User: How does a binder grip a helical surface where water-loving glutamates surround a patch of greasy side chains? The target is PhnG, a phosphonate C-P lyase system protein from Eggerthellaceae, and the binder is an 85-residue minibinder.

Target: MNRKERTRILVEGSRKVLSRMACEAEQLYAVAMVREPTEELVMLKVREGAQCSLFYLGEALMTSCAVRIGGAHGYGMVLGEDRKKARDLAIVDAVYAVGGNEILLLAWEEMLEEERQRLAEAEQKRAEALLRTQVDFSTMEV

Starting binder: HDDDLDEEIDQLMRVADRLMAAFGDVSEEDKELVSDGLEIIRGLLKDGKIDEARDYFEEMNPKLKDENLQSKMQGFFDYVEFVLS

This is the structural model for those sequences.
Amino acid sequence: MNRKERTRILVEGSRKVLSRMACEAEQLYAVAMVREPTEELVMLKVREGAQCSLFYLGEALMTSCAVRIGGAHGYGMVLGEDRKKARDLAIVDAVYAVGGNEILLLAWEEMLEEERQRLAEAEQKRAEALLRTQVDFSTMEV
Amino acid sequence: HDDDLDEEIDQLMRVADRLMAAFGDVSEEDKELVSDGLEIIRGLLKDGKIDEARDYFEEMNPKLKDENLQSKMQGFFDYVEFVLS
């Protein structure tokens, strides 16, 4: 899977998966801190129309981190105040960027795929529960 | 021995399945040897017999005809031991 989907799964998924991957990485690699985990307010913008105009939607508290493994950089960003999660995300990102450990990355792809399936099942169950509780207001008389 | 360890071992065996799928062309003989061998290793690991699983793997792996597959399967078993240590 690509970097965007990997990051989504690790951000939305179980903390256990991310922590295990980061723990394995720290046993196998020398991780250098490039930017300590830092909380900051980030402006939320959305592109609108074909001209890619930006519209301001507000601000979110984010925690970001950057690390380096060998010559490769890794970056982590998470909503809210969560320094460990931002650091763990950065570590995992750096391992994928350095590459080379084929078996480790195959193992991590399996963990990510299983977590993706778990997330999809949870979302399906939530959608089914919401449908059972919906009231059709369009059929109510005034 | 618990349900979490058994699930971790099952996940490790699925890593081997992913390795075989990513490897590409493998003879039916090598496929059968890996499939049968992984079932034996799974059972030994679930019984807590990692030394016996290692001994079995070390006897099995040289019988694979594809030398690149031997190397990747060695990396896989090294990862198994790393995780379960």

Expert: It has to accommodate both chemistries. Binder helices 1 and 4 lie across the target's nonpolar I103, L106 and A107, with glutamates such as E24, E102, E110 and E114 around them. All structures and binding outcomes here are computational estimates, and none has been measured.

User: Judge the R14Q mutant: does predicted binding drop?

Expert: Yes, sharply. R14, on helix 1, forms salt bridges with target E110 and E114. Neutral glutamine still touches E110 but loses both, and the binder's V15 and R18 lose some packing too. The charge probably helps seat this helix.

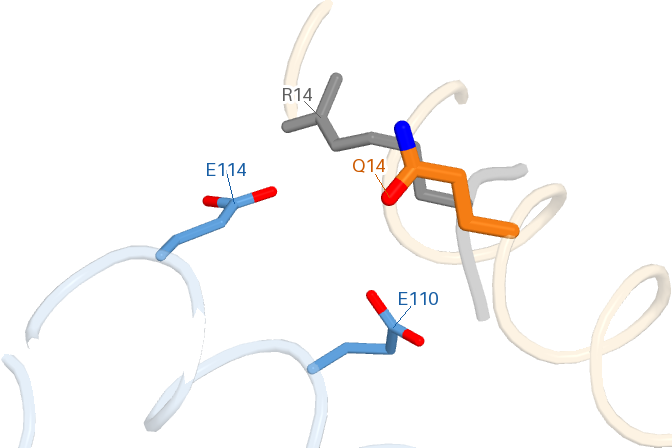
R14Q near target E110 and E114, with the old side chain gray, the new one orange and target residues blue. Only one of the repeated predictions is pictured each time, with dashes for its possible hydrogen bonds; the text follows the consensus of the predictions, so the two can differ.

User: Does R18Q leave predicted binding unchanged?

Expert: No, it goes far down. One turn along, R18 lies against target L106, E109 and E110 and pairs with E110's charge. Glutamine reaches only E110, with a hydrogen bond that apparently cannot replace arginine's charge and length.

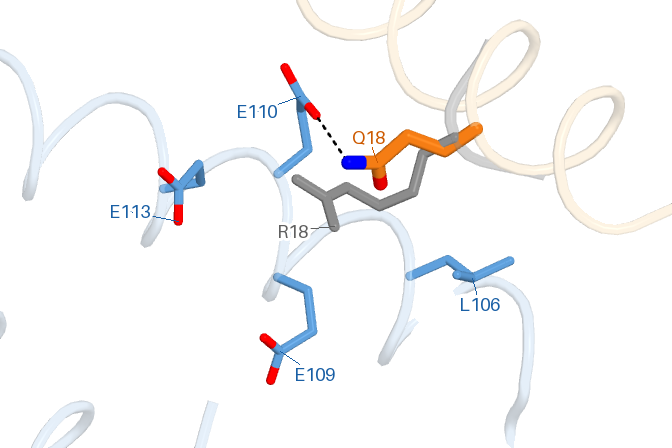
R18Q with target L106, E109, E110 and E113.

User: Does F82Y retain less predicted affinity than the current lead?

Expert: Yes, it retains less. F82, on helix 4, rests on target E24, Q27 and L28. Tyrosine gains a hydrogen bond to Q27 but loses L28, suggesting that the nonpolar contact is worth more.

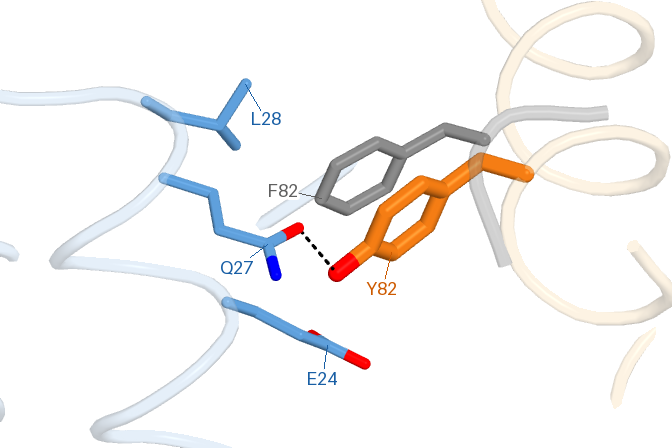
F82Y beside target E24, Q27 and L28.

User: Does F82W enhance predicted binding?

Expert: No, it is essentially unaltered. Tryptophan keeps phenylalanine's target partners, including L28, so a larger ring seems tolerated without adding much. The starting design remains the current lead.

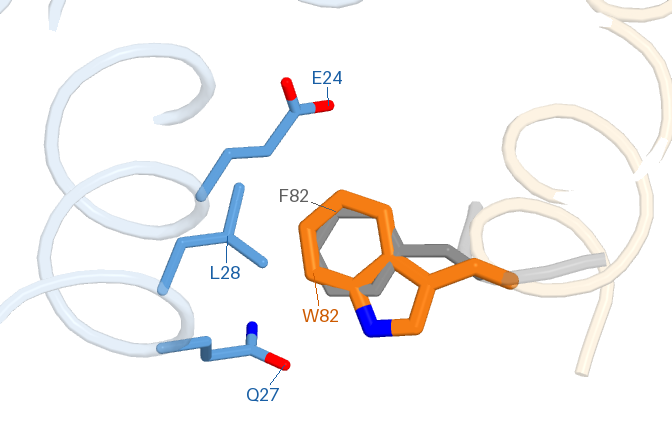
F82W beside target E24, Q27 and L28.

User: Judge R14Y: does modelled binding drop?

Expert: Yes, steeply, and no reliable bound arrangement emerges. Tyrosine cannot form arginine's salt bridges to target E110 and E114, a likely cause.

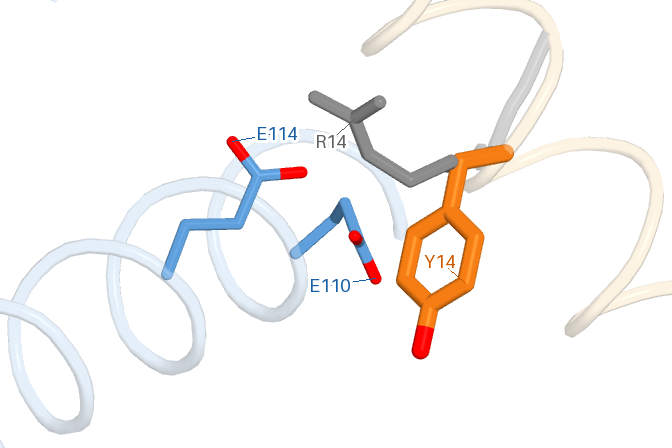
R14Y laid onto the earlier design's pose, with target E110 and E114.

User: Does L19I leave predicted binding unchanged?

Expert: Yes, about unchanged. L19, on helix 1, touches target I103 and L106. Isoleucine keeps only I103, which appears sufficient, and the lead retains leucine.

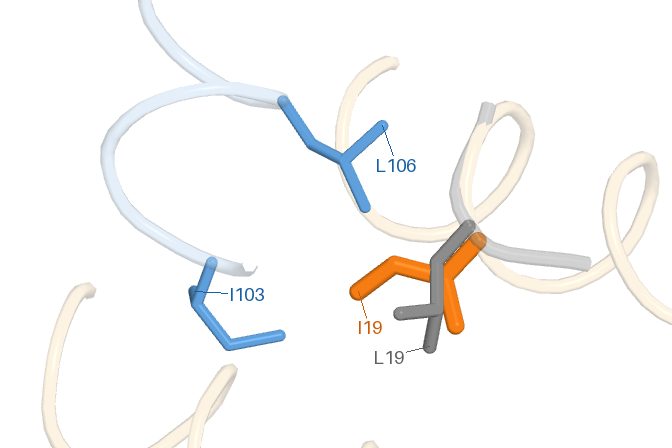
L19I with target I103 and L106.

User: Does V15F retain less computed affinity than the current lead?

Expert: Yes, far less. V15 sits against target A107 and E110. Phenylalanine also reaches I103 and L106, but the binder's neighboring R14 and R18 lose packing. The ring may crowd them out of place.

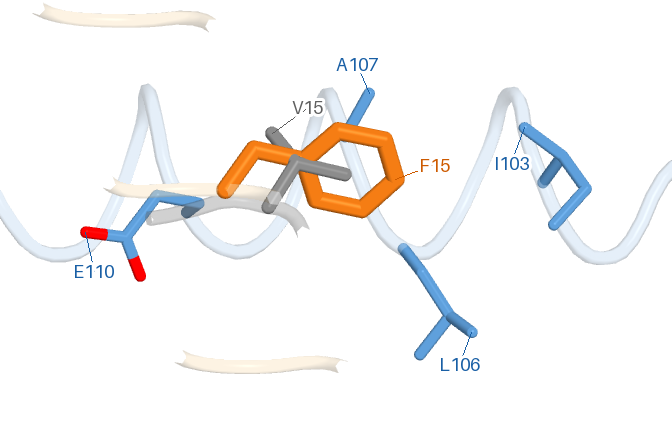
V15F among target I103, L106, A107 and E110.

User: Does G75A enhance predicted binding?

Expert: Yes, it does. G75, on helix 4, only grazes target I103, whereas alanine's methyl group settles against it. That plausibly fills a small gap, and alanine also favors helices more than glycine does. This mutant becomes the current lead.

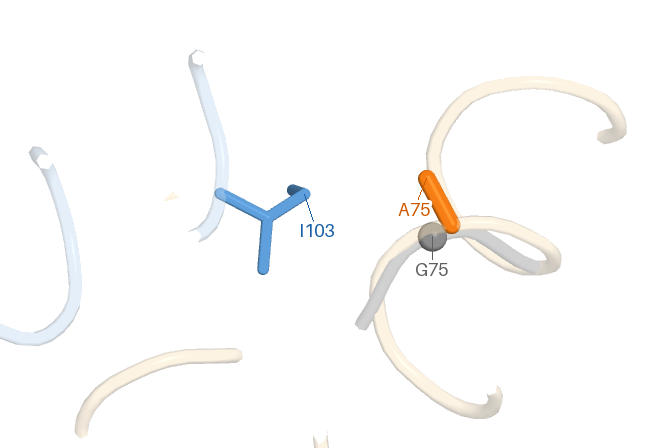
G75A next to target I103.

User: Judge R18Y/K72N/F76L: does predicted binding drop?

Expert: Yes, heavily, with no dependable pose. The mutations remove R18's salt bridge to target E110 and K72's to target E102, and shrink F76 at the edge of target I103. Losing the charges may matter, but the effects cannot be separated.

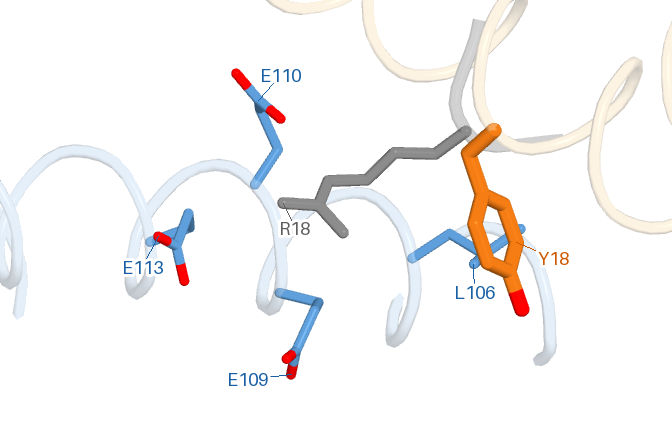
R18Y laid onto the earlier design's pose, with target L106, E109, E110 and E113.

User: Does Q11K/K72P/F82H leave modelled binding unchanged?

Expert: No, it falls a long way, and the binder's placement is uncertain. In the lead, Q11 hydrogen-bonds to target R20 and E114. Lysine could repel R20, proline removes K72's charge and may distort helix 4, and histidine is more polar against target L28. Any could contribute.

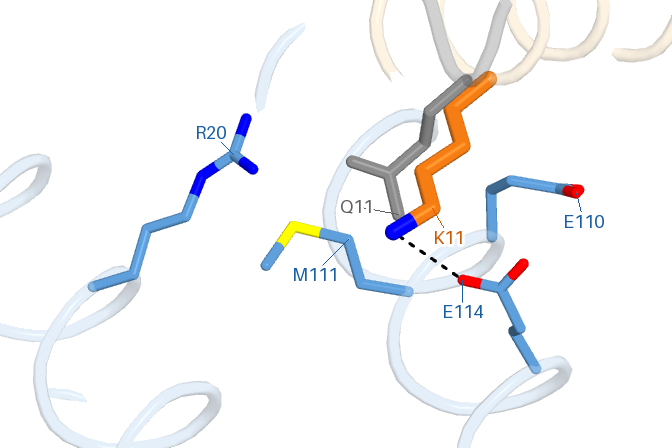
Q11K with target R20, E110, M111 and E114.

User: Does R18Y/Y79V/F82K retain less predicted affinity than the current lead?

Expert: Yes, much less, without a trustworthy pose. Y79 hydrogen-bonds to target E24 and covers I103, L104 and A107, a span valine is probably too short for. The ring at 82 and the charge at 18 also go, so no single mutation takes the blame.

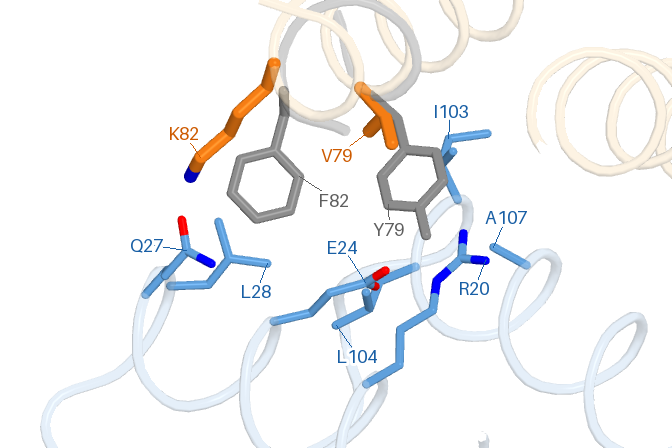
Y79V and F82K laid onto the earlier design's pose, with target R20, E24, Q27, L28, I103, L104 and A107.

User: Does F76R enhance predicted binding?

Expert: No, it greatly reduces it, and no convincing complex forms. F76 only brushes target I103, so its contacts hardly explain this. Arginine may put charge too near the nonpolar patch or upset the binder's own packing.

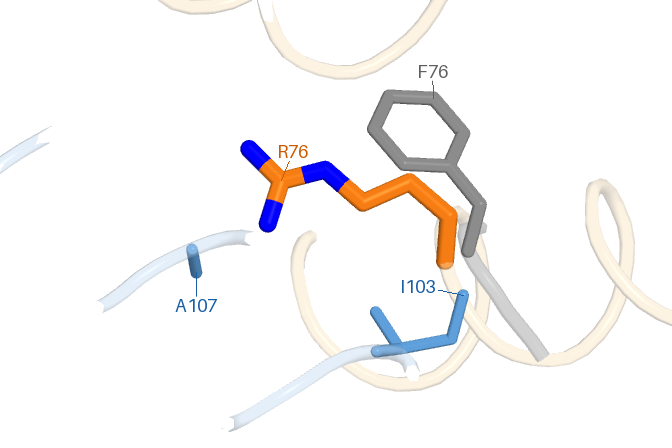
F76R laid onto the earlier design's pose, with target I103 and A107.

User: Judge K72W/A75V/Y79H: does computed binding drop?

Expert: Yes, severely, leaving the pose unresolved. Helix 4 loses its salt bridge to target E102, gains bulk beside target I103 and has a smaller ring to span target E24 and A107. Which matters most is unknown.

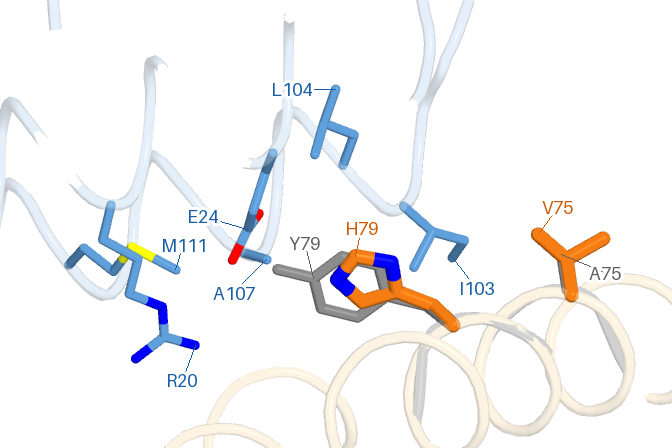
Y79H and A75V laid onto the earlier design's pose, with target R20, E24, I103, L104, A107 and M111.

User: Does Q11F/A22K/L38A leave predicted binding unchanged?

Expert: No, it goes up. Position 11 trades hydrogen bonds to target R20 and E114 for a ring lying on A107, E110 and M111. K22 reaches target L106, which alanine did not steadily touch, while position 38, on helix 2, has no lasting target contact either way. The binder's K72 and F76 also gain packing on target E102 and I103. Wider nonpolar coverage may explain the gain, though no mutation earns individual credit. All three join G75A in the current lead.

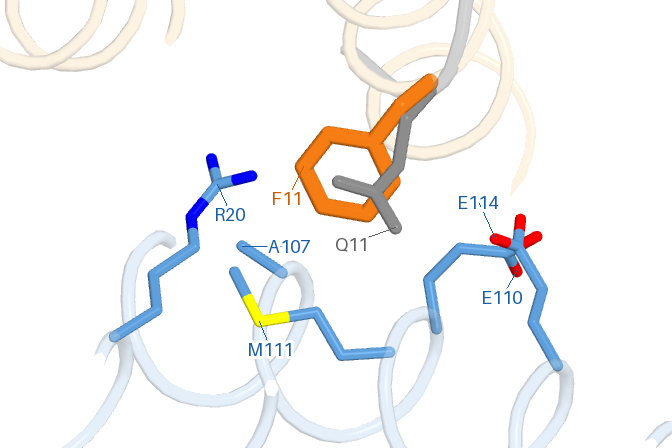
Q11F with target R20, A107, E110, M111 and E114.

User: Does R14L/A75I/Y79F retain less modelled affinity than the current lead?

Expert: Yes, far less, with no credible pose. Leucine forfeits the salt bridges to target E110 and E114, isoleucine may crowd target I103, and phenylalanine lacks the hydroxyl for target E24. Earlier results make R14's loss a suspect, but it is not isolated here.

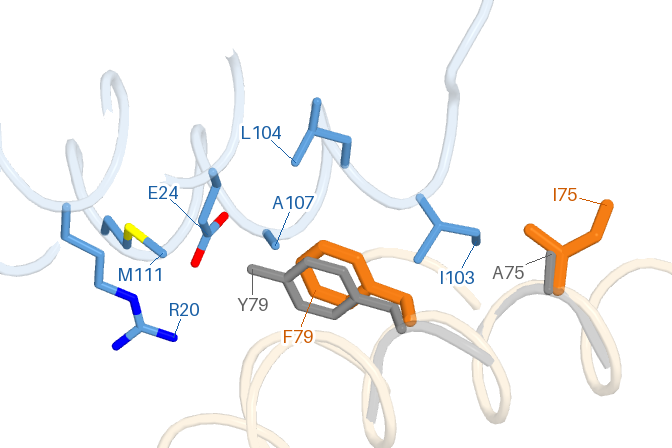
Y79F and A75I laid onto the earlier design's pose, with target R20, E24, I103, L104, A107 and M111.

User: Does R14V enhance predicted binding?

Expert: No, it reduces it. Valine touches target E110 without the salt bridges, and the binder's R18 and K22 lose contact with target E109 and L106, respectively. As with the other replacements here, the missing charge is a likely reason.

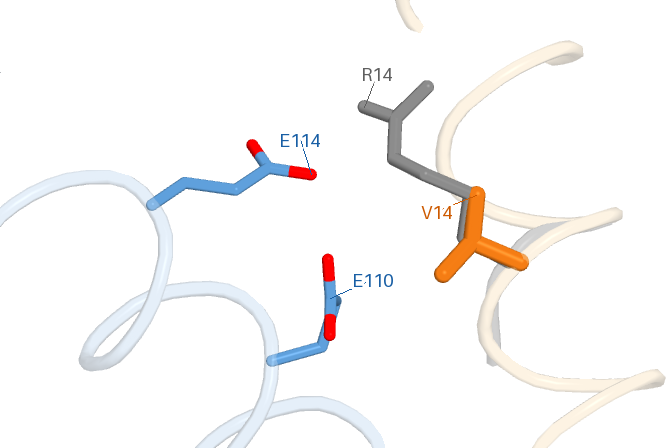
R14V with target E110 and E114.

User: Judge R18Y: does predicted binding drop?

Expert: Yes, drastically, and no pose is well supported. Removing the arginine that pairs with target E110 and lies along L106 and E109 is enough by itself in this lead. It may also have hurt the earlier combinations containing R18Y.

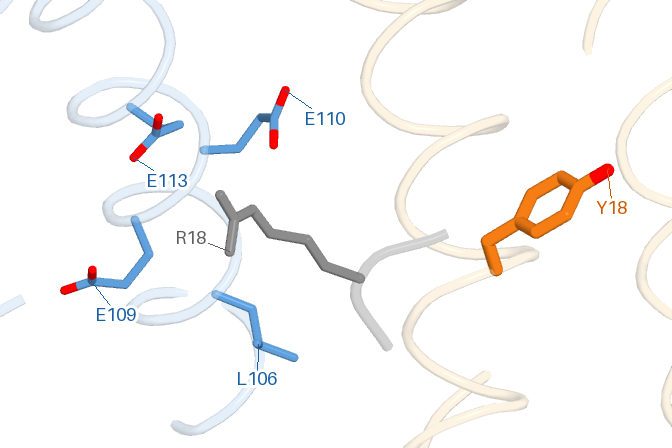
R18Y laid onto the earlier design's pose, with target L106, E109, E110 and E113.

User: Which design is best overall?

Expert: The one carrying Q11F/A22K/L38A/G75A. Its interface is modelled with confidence, and it is predicted to bind far better than the start.

Final binder: HDDDLDEEIDFLMRVADRLMAKFGDVSEEDKELVSDGAEIIRGLLKDGKIDEARDYFEEMNPKLKDENLQSKMQAFFDYVEFVLS

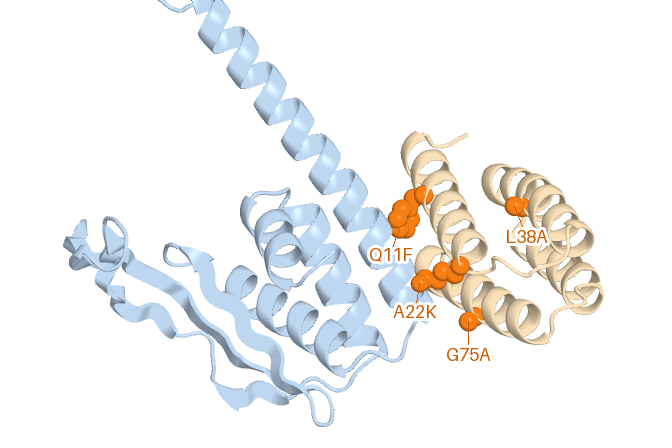
The final complex, with the target pale blue, the binder pale orange and side chains that differ from the start as orange spheres.

User: What does this target want from a binder?

Expert: The predictions favor positive charges facing its glutamates, around closely fitted nonpolar contacts. On helix 1, they favor arginine at 14 and 18 for target E110 and E114, compact valine at 15, and leucine or isoleucine at 19. F11 and K22 extend the contact surface, though their support comes as a group with A38.

On helix 4, they favor alanine at 75 against target I103, phenylalanine over arginine at 76, and phenylalanine or tryptophan at 82 to reach target L28. K72 and Y79 meet target E102 and E24 and seem worth keeping, although neither is changed alone.

They disfavor neutral replacements for R14 or R18, a bulky ring at 15 and tyrosine at 82. Extra contacts appear to help only when the existing salt bridges and packing survive.